# Tuning an antibody Fv against an RND efflux transporter subunit

The starting design is an antibody Fv directed at the membrane fusion protein (MFP) subunit of an RND family efflux transporter from Prosthecochloris.

Target, possibly one domain of the subunit: MKYRTLCVVLALPLMLGACHPEQETSAPPEQEVVIAQVDGISEAVELPGDRMPGVAVPSDAVFRRGQLEGVQVVRGDGTVVIRWVRSGSAYDGMTEILSGIEQGEKVLFPYDLTVKEGYKAEQKQ

Starting design: VH: QVQLQQPGAEVVKPGASVRLSCKASGYTFKFSSINWVKQRPGQGLEWIGNIFPGFGSTNHNEKFKSKATLTADTSSSTAYMQLSSLTSDDSAVYYCARYESKYYGLGYWGQGTTLTVSS VL: DVQMTQSPASLSVSVGETVTITCRASENIEESLAWYQQKQGKSPQLLVYAADKLEAGVPSRFSGSGSGTQYSLKINSLQSEDFGSYYCQHGTYKSITFGSGTKLEIK

Predicted starting complex, target first:
Amino acid sequence: MKYRTLCVVLALPLMLGACHPEQETSAPPEQEVVIAQVDGISEAVELPGDRMPGVAVPSDAVFRRGQLEGVQVVRGDGTVVIRWVRSGSAYDGMTEILSGIEQGEKVLFPYDLTVKEGYKAEQKQ
Amino acid sequence: QVQLQQPGAEVVKPGASVRLSCKASGYTFKFSSINWVKQRPGQGLEWIGNIFPGFGSTNHNEKFKSKATLTADTSSSTAYMQLSSLTSDDSAVYYCARYESKYYGLGYWGQGTTLTVSS
Amino acid sequence: DVQMTQSPASLSVSVGETVTITCRASENIEESLAWYQQKQGKSPQLLVYAADKLEAGVPSRFSGSGSGTQYSLKINSLQSEDFGSYYCQHGTYKSITFGSGTKLEIK
Repeated sequence: MKYRTLCVVLALPLMLGACHPEQETSAPPEQEVVIAQVDGISEAVELPGDRMPGVAVPSDAVFRRGQLEGVQVVRGDGTVVIRWVRSGSAYDGMTEILSGIEQGEKVLFPYDLTVKEGYKAEQKQ
Repeated sequence: QVQLQQPGAEVVKPGASVRLSCKASGYTFKFSSINWVKQRPGQGLEWIGNIFPGFGSTNHNEKFKSKATLTADTSSSTAYMQLSSLTSDDSAVYYCARYESKYYGLGYWGQGTTLTVSS
Repeated sequence: DVQMTQSPASLSVSVGETVTITCRASENIEESLAWYQQKQGKSPQLLVYAADKLEAGVPSRFSGSGSGTQYSLKINSLQSEDFGSYYCQHGTYKSITFGSGTKLEIK
């Protein structure tokens, strides 16, 4: 939401240069959406074989921060959010996600530290 | 087991070009970037740039953008760096190394190619 | 672009001593920092990743620490095989910056 201060330049003497602040609902200014050009967006895929349904993502989508593991999820509107996950085994460049991601969700890969939450992701040409 | 294989040495004349190779094995080549690092005798490490083979995308240290051309052949799991307009300043050991996000860094290195630019 | 300032440039120390090498980033790098050991004539080898995690096979006398802009590598009770050069590194998959290095020599 925009903050707007209506300062009327000092037009009248006894108005004391009155700013008649029109009280807007002052929310933080509408943030410009930062658009990030990213290399890859991958869908979480069902694991092959006889295993219980599970999901995997490219191994380089998974990052560590302290004791936590995460991925960068791309929501339907293109907005990036961090999703904390529990990873399992890695194979063939993919990492099993035991919890935190469902099949069909989209993640950035490789993990990109410069892409912050709230950015919109667009895949490079 | 992850391995990055590089030729041990190359000798070239000033003004020429050379293409250095880095053959990867033991992991899925297209899912990790290959990074190139220069080290002159007795000097530190300089990052040249990388290629992400699955996308074909490259990034360069600006110092090397006109010097180095990075390519990859996913069918042979081989990354290449071409160095152009060689001078004696290009004499160095050149490493390739695999970046992994879990490391924020380079877990596996080739043995390096010693390039000698000599008249 | 992130600048990495590594110090000291060299140290002359004896076996059994404890050494600390520091690395400062020009901006918060959120622990995206690794440490490498390079012995003469060899490729660098990863010692520490994500600021404080030891790579497999690295002796526990090595430890990494730090957050934000300030990071350190500590080597307790140096052994003869620990002499060589050490580098810090900040990196993303798009860009890597090395510190200038620290040469650790036997006194």

All structures and outcomes here are computed predictions, and none comes from an assay. Numbering is sequential along each chain. H: and L: mark the binder's heavy and light chains, and target residues have no prefix.

H:F31, H:F52 and H:F55 gather around target F109, while L:Y93 lies against P110 through D112. Hydrogen bonds join H:T28 to D92 and G93, H:S57 and L:Y93 to D39, and H:S101 to D60. Salt bridges link L:E30 to R65 and K116, and L:K94 to D112. Each trial modifies the best design so far, called the reference.

## Trial 1: H:F31->L + H:Y104->V

Predicted affinity falls sharply with these replacements, so the start remains the reference. There, H:F31 rests on G93 and F109, while H:Y104 touches Y111 and hydrogen-bonds to the R64 backbone. The variant cannot be placed reliably, leaving it unclear which lost ring matters.

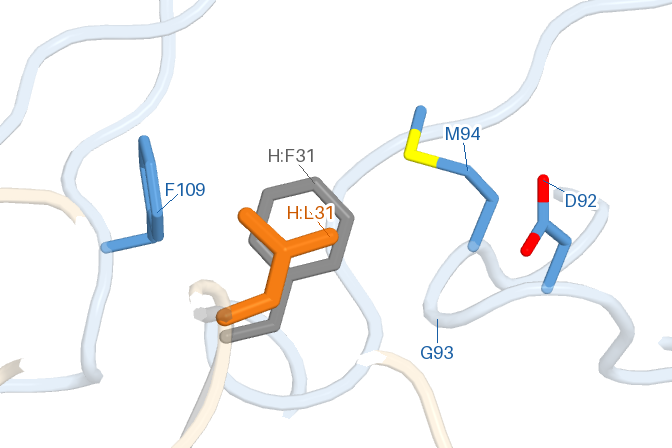
H:F31->L overlaid on the reference pose, with the old side chain gray, the new one orange, and target G93, M94 and F109 blue. Only one of the repeated predictions is pictured each time, with dashes for its possible hydrogen bonds; the text goes by what most predictions agree on, which may be fewer bonds.

## Trial 2: H:F31->L + H:E100->Q

This pair gives a better predicted binder, which becomes the reference. Leucine keeps G93 but lets go of F109, and H:Q100 only grazes D60, as the glutamate did. Removing a negative charge near an aspartate plausibly helps. Since leucine is tolerated here, H:Y104->V becomes the likelier culprit in trial 1.

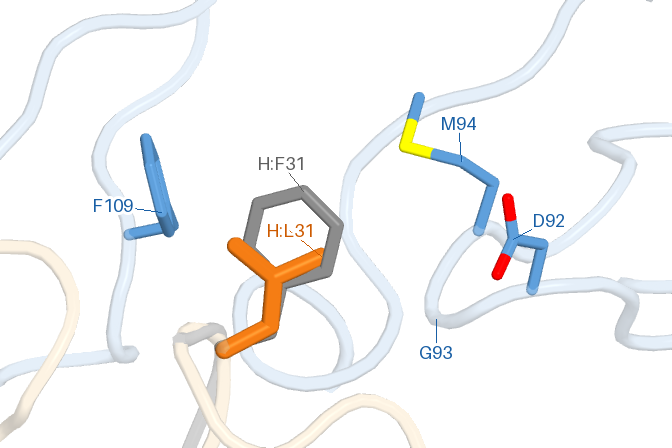
H:F31->L beside target D92, G93, M94 and F109.

## Trial 3: H:T28->H + H:L31->Y

Predicted affinity is much lower, and both replacements are dropped. Histidine still hydrogen-bonds to D92 but trades threonine's bonds to the D92 and G93 backbone for packing. Tyrosine, like leucine, contacts only G93. This target loop may prefer a small polar partner to added bulk.

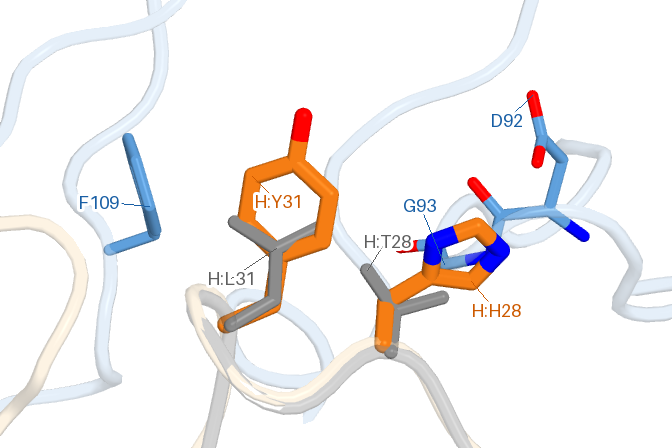
H:T28->H + H:L31->Y near target D92, G93 and F109.

## Trial 4: L:K53->Y + L:Y93->N

The variant underperforms in silico and is set aside. L:Y53 keeps the bond to the G66 backbone and adds packing against R64 and G66. L:N93 still bonds to D39 but no longer packs against it, and H:S57 gains a D39 bond. These contacts do not readily explain the decline.

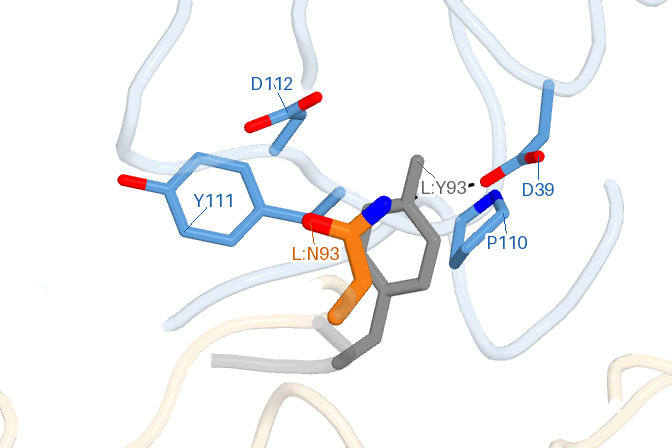
L:Y93->N among target D39, P110, Y111 and D112.

## Trial 5: L:Y93->R + L:K94->L

The predicted effect is strongly negative, and the reference stands. The replacements remove the tyrosine that bonds to D39 and the lysine that pairs with D112. Leucine cannot form that salt bridge, a possible cost, although no dependable pose emerges to confirm it.

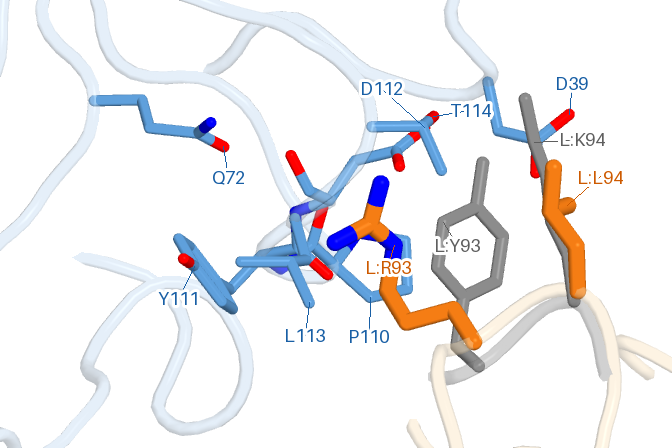
L:Y93->R + L:K94->L superimposed on the reference pose, near target D39, P110 and D112.

## Trial 6: H:S32->R + H:K102->D

This is a far poorer predicted binder and is not kept. Previously H:S32 only brushes D60, and H:K102 skims V62 and R64. The variant's placement is uncertain. Arginine might crowd the interface, or aspartate might be repelled by D60.

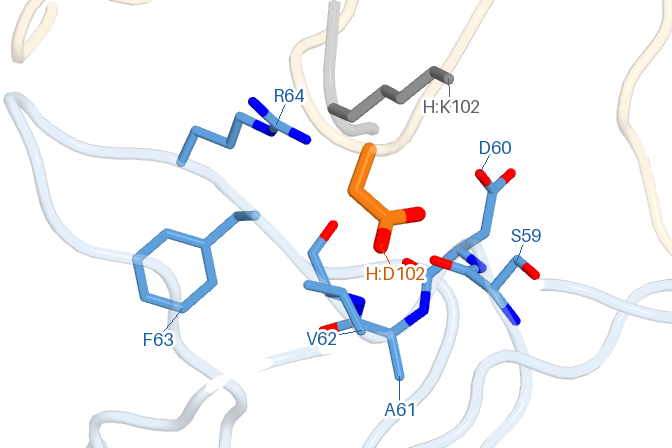
H:K102->D laid onto the reference pose beside target D60, V62 and R64.

## Trial 7: H:S57->N + H:Q100->R

Predicted affinity falls steeply, leaving the reference unchanged. H:S57 and H:Q100 make only marginal contact with D39 and D60 respectively, and the variant has no trustworthy pose, so the cause is unclear. A positive charge near D60 evidently does not guarantee a gain.

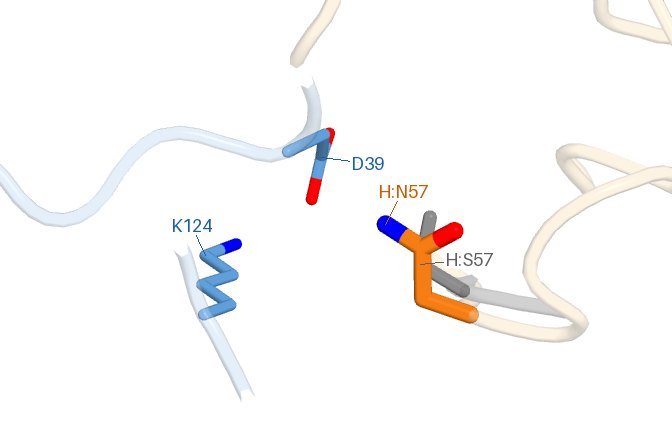
H:S57->N overlaid on the reference pose with target D39 and K124.

## Trial 8: H:K102->R + L:Y93->P

Predicted affinity rises, and both replacements enter the reference. Arginine shifts a glancing contact from V62 and R64 to D60. Proline gives up D39 but stays against P110 and D112. Elsewhere, H:L31 reaches F109, H:F52 meets D39 and the H:T58 backbone bonds to K124, while H:T28 loses bonds to D92 and G93 and H:S101 loses its D60 packing. Proline may stiffen its loop and help reseat the Fv, but its share cannot be separated from arginine's.

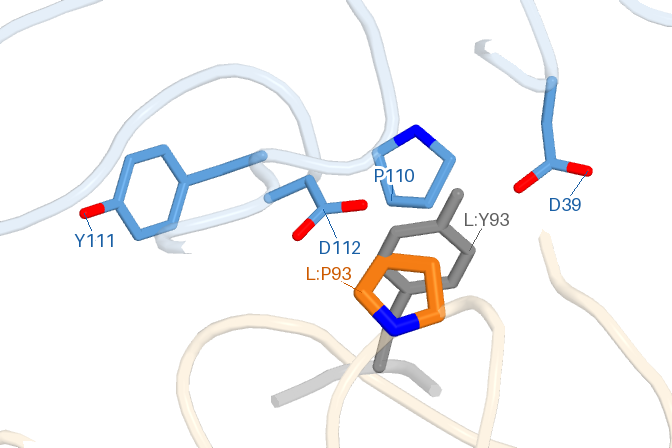
L:Y93->P near target D39, P110, Y111 and D112.

## Trial 9: H:F52->L + H:F55->N

The variant outperforms the reference in silico and takes its place. H:L52 keeps D39 and F109 but releases P110, which H:Y99 now covers. H:N55 exchanges packing against D39, G40 and F109 for a hydrogen bond to the D39 backbone, and H:L31 gains M94. Smaller side chains may let the neighbouring loops settle closer.

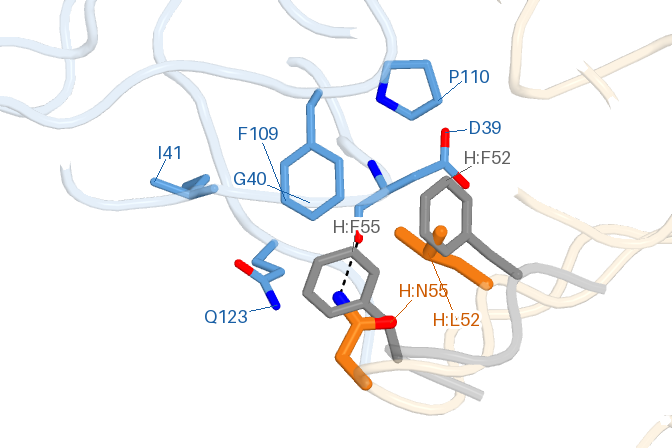
H:F52->L + H:F55->N around target D39, G40, F109 and P110.

## Trial 10: H:L31->F + H:Y99->G

These replacements have a large negative predicted effect and are discarded. In the reference, H:L31 nestles against G93, M94 and F109, and H:Y99 against P110. The variant finds no convincing pose. Because the starting design accommodates H:F31, suspicion leans toward glycine, which removes a ring and can loosen the loop.

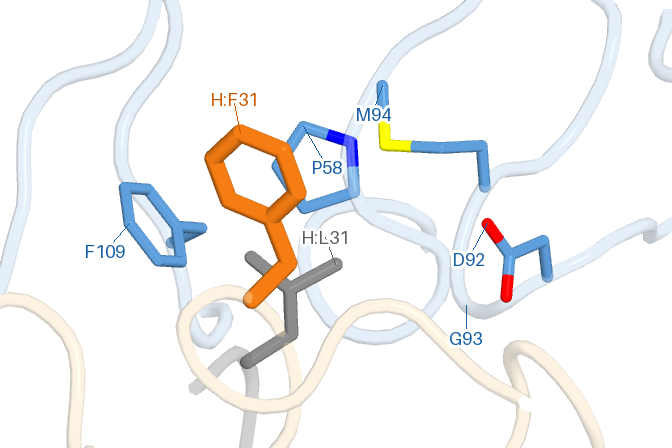
H:L31->F with target P58, G93, M94 and F109.

## Trial 11: H:N59->W + H:S101->K

Predicted affinity is far lower, so neither replacement stays. H:N59 hydrogen-bonds to D39 and K124, and H:S101 to both the side chain and backbone of D60. The new contacts cannot be assigned, but much larger residues probably disrupt these close polar fits.

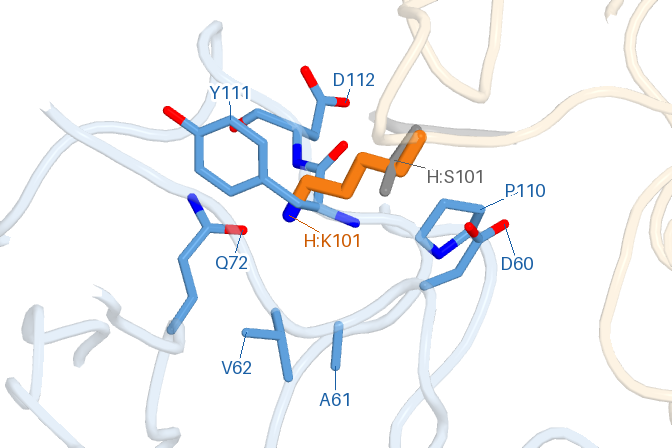
H:S101->K superimposed on the reference pose near target D60, V62 and Y111.

## Trial 12: H:S101->M + L:I29->L

This pair underperforms badly in silico, and the reference holds. Methionine packs against D60 and Y111 and keeps the bond from its own backbone, but serine's other bonds to D60 vanish. L:L29 loses a faint L113 contact. H:Y99 and H:Y104 lose packing, while L:T92 and L:K94 gain some. Together with trial 11, this suggests that the serine hydroxyl matters.

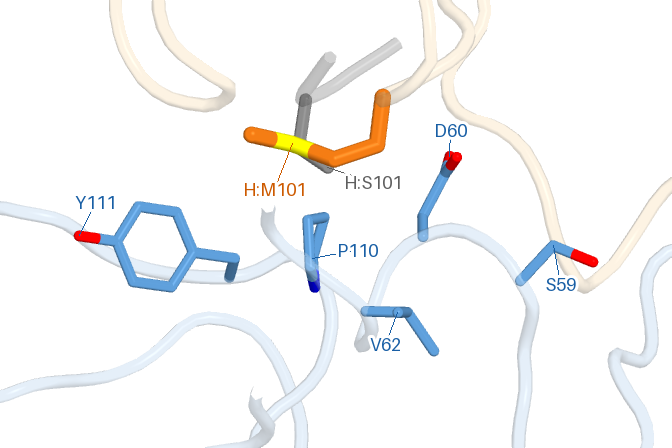
H:S101->M beside target D60, P110 and Y111.

## Trial 13: H:N55->F + L:P93->S

The result is a much poorer predicted binder, which is not carried forward. Phenylalanine touches G40, F109 and Q123 but forfeits the D39 backbone bond, and serine keeps P110 without D112. Despite gains elsewhere, including an L:E30 salt bridge to R65, H:Y99, H:S101 and H:Y104 each give up contact. The cost may lie in unsettling that third heavy-chain loop.

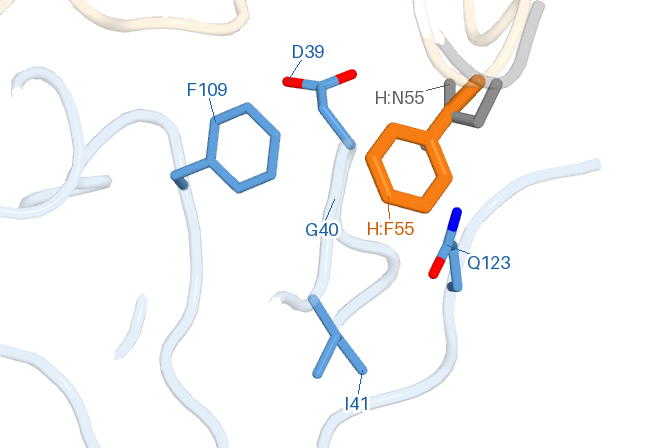
H:N55->F near target D39, G40, F109 and Q123.

## Trial 14: H:N59->A + L:E30->Y

Predicted affinity falls by a wide margin, and the reference is retained. Alanine loses the bonds to D39 and K124, while tyrosine abandons the K116 salt bridge and merely grazes L113. H:Y99 also slips off P110, and H:Y104 off L113. Either lost polar anchor could be responsible.

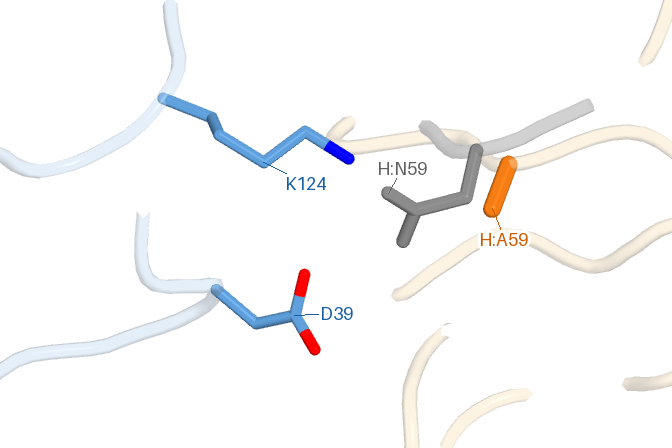
H:N59->A with target D39 and K124.

## The final design

The best design comes from trial 9, and its predicted affinity is far higher than the start's. It carries H:F31->L + H:F52->L + H:F55->N + H:E100->Q + H:K102->R + L:Y93->P. Its interface is modelled with confidence, and H:T28 again bonds to D92 and G93.

Final sequence: VH: QVQLQQPGAEVVKPGASVRLSCKASGYTFKLSSINWVKQRPGQGLEWIGNILPGNGSTNHNEKFKSKATLTADTSSSTAYMQLSSLTSDDSAVYYCARYQSRYYGLGYWGQGTTLTVSS VL: DVQMTQSPASLSVSVGETVTITCRASENIEESLAWYQQKQGKSPQLLVYAADKLEAGVPSRFSGSGSGTQYSLKINSLQSEDFGSYYCQHGTPKSITFGSGTKLEIK

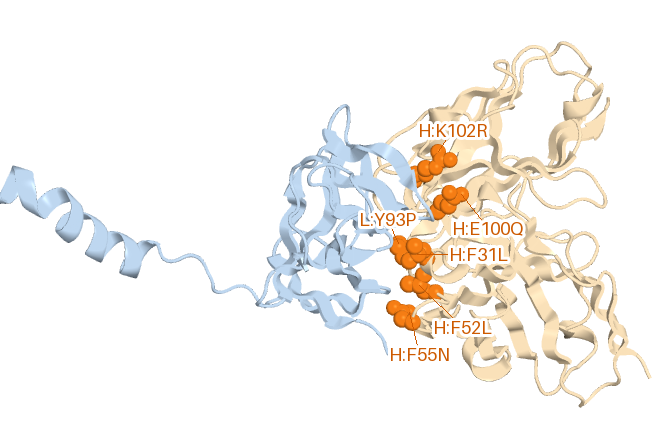
The final complex, with the target pale blue, the binder pale orange and side chains that differ from the start as orange spheres.

## What this target wants

Every trial pairs replacements, so preferences at single positions are inferences. Around F109, the predictions favor moderately sized hydrophobic side chains, H:L31 and H:L52. Along P110 to L113, they favor the rings of H:Y99, H:Y104 and L:P93.

The target's aspartates appear best served by compact hydrogen-bonding residues: H:T28 at D92, H:N55 and H:N59 at D39, and H:S101 at D60, with neutral H:Q100 and positive H:R102 nearby. The predictions also favor keeping L:E30 opposite K116 and L:K94 opposite D112.

They argue against enlarging the small polar anchors, stripping the tyrosines from the third heavy-chain loop, placing acidic residues near D60, or trading salt bridges for uncharged bulk.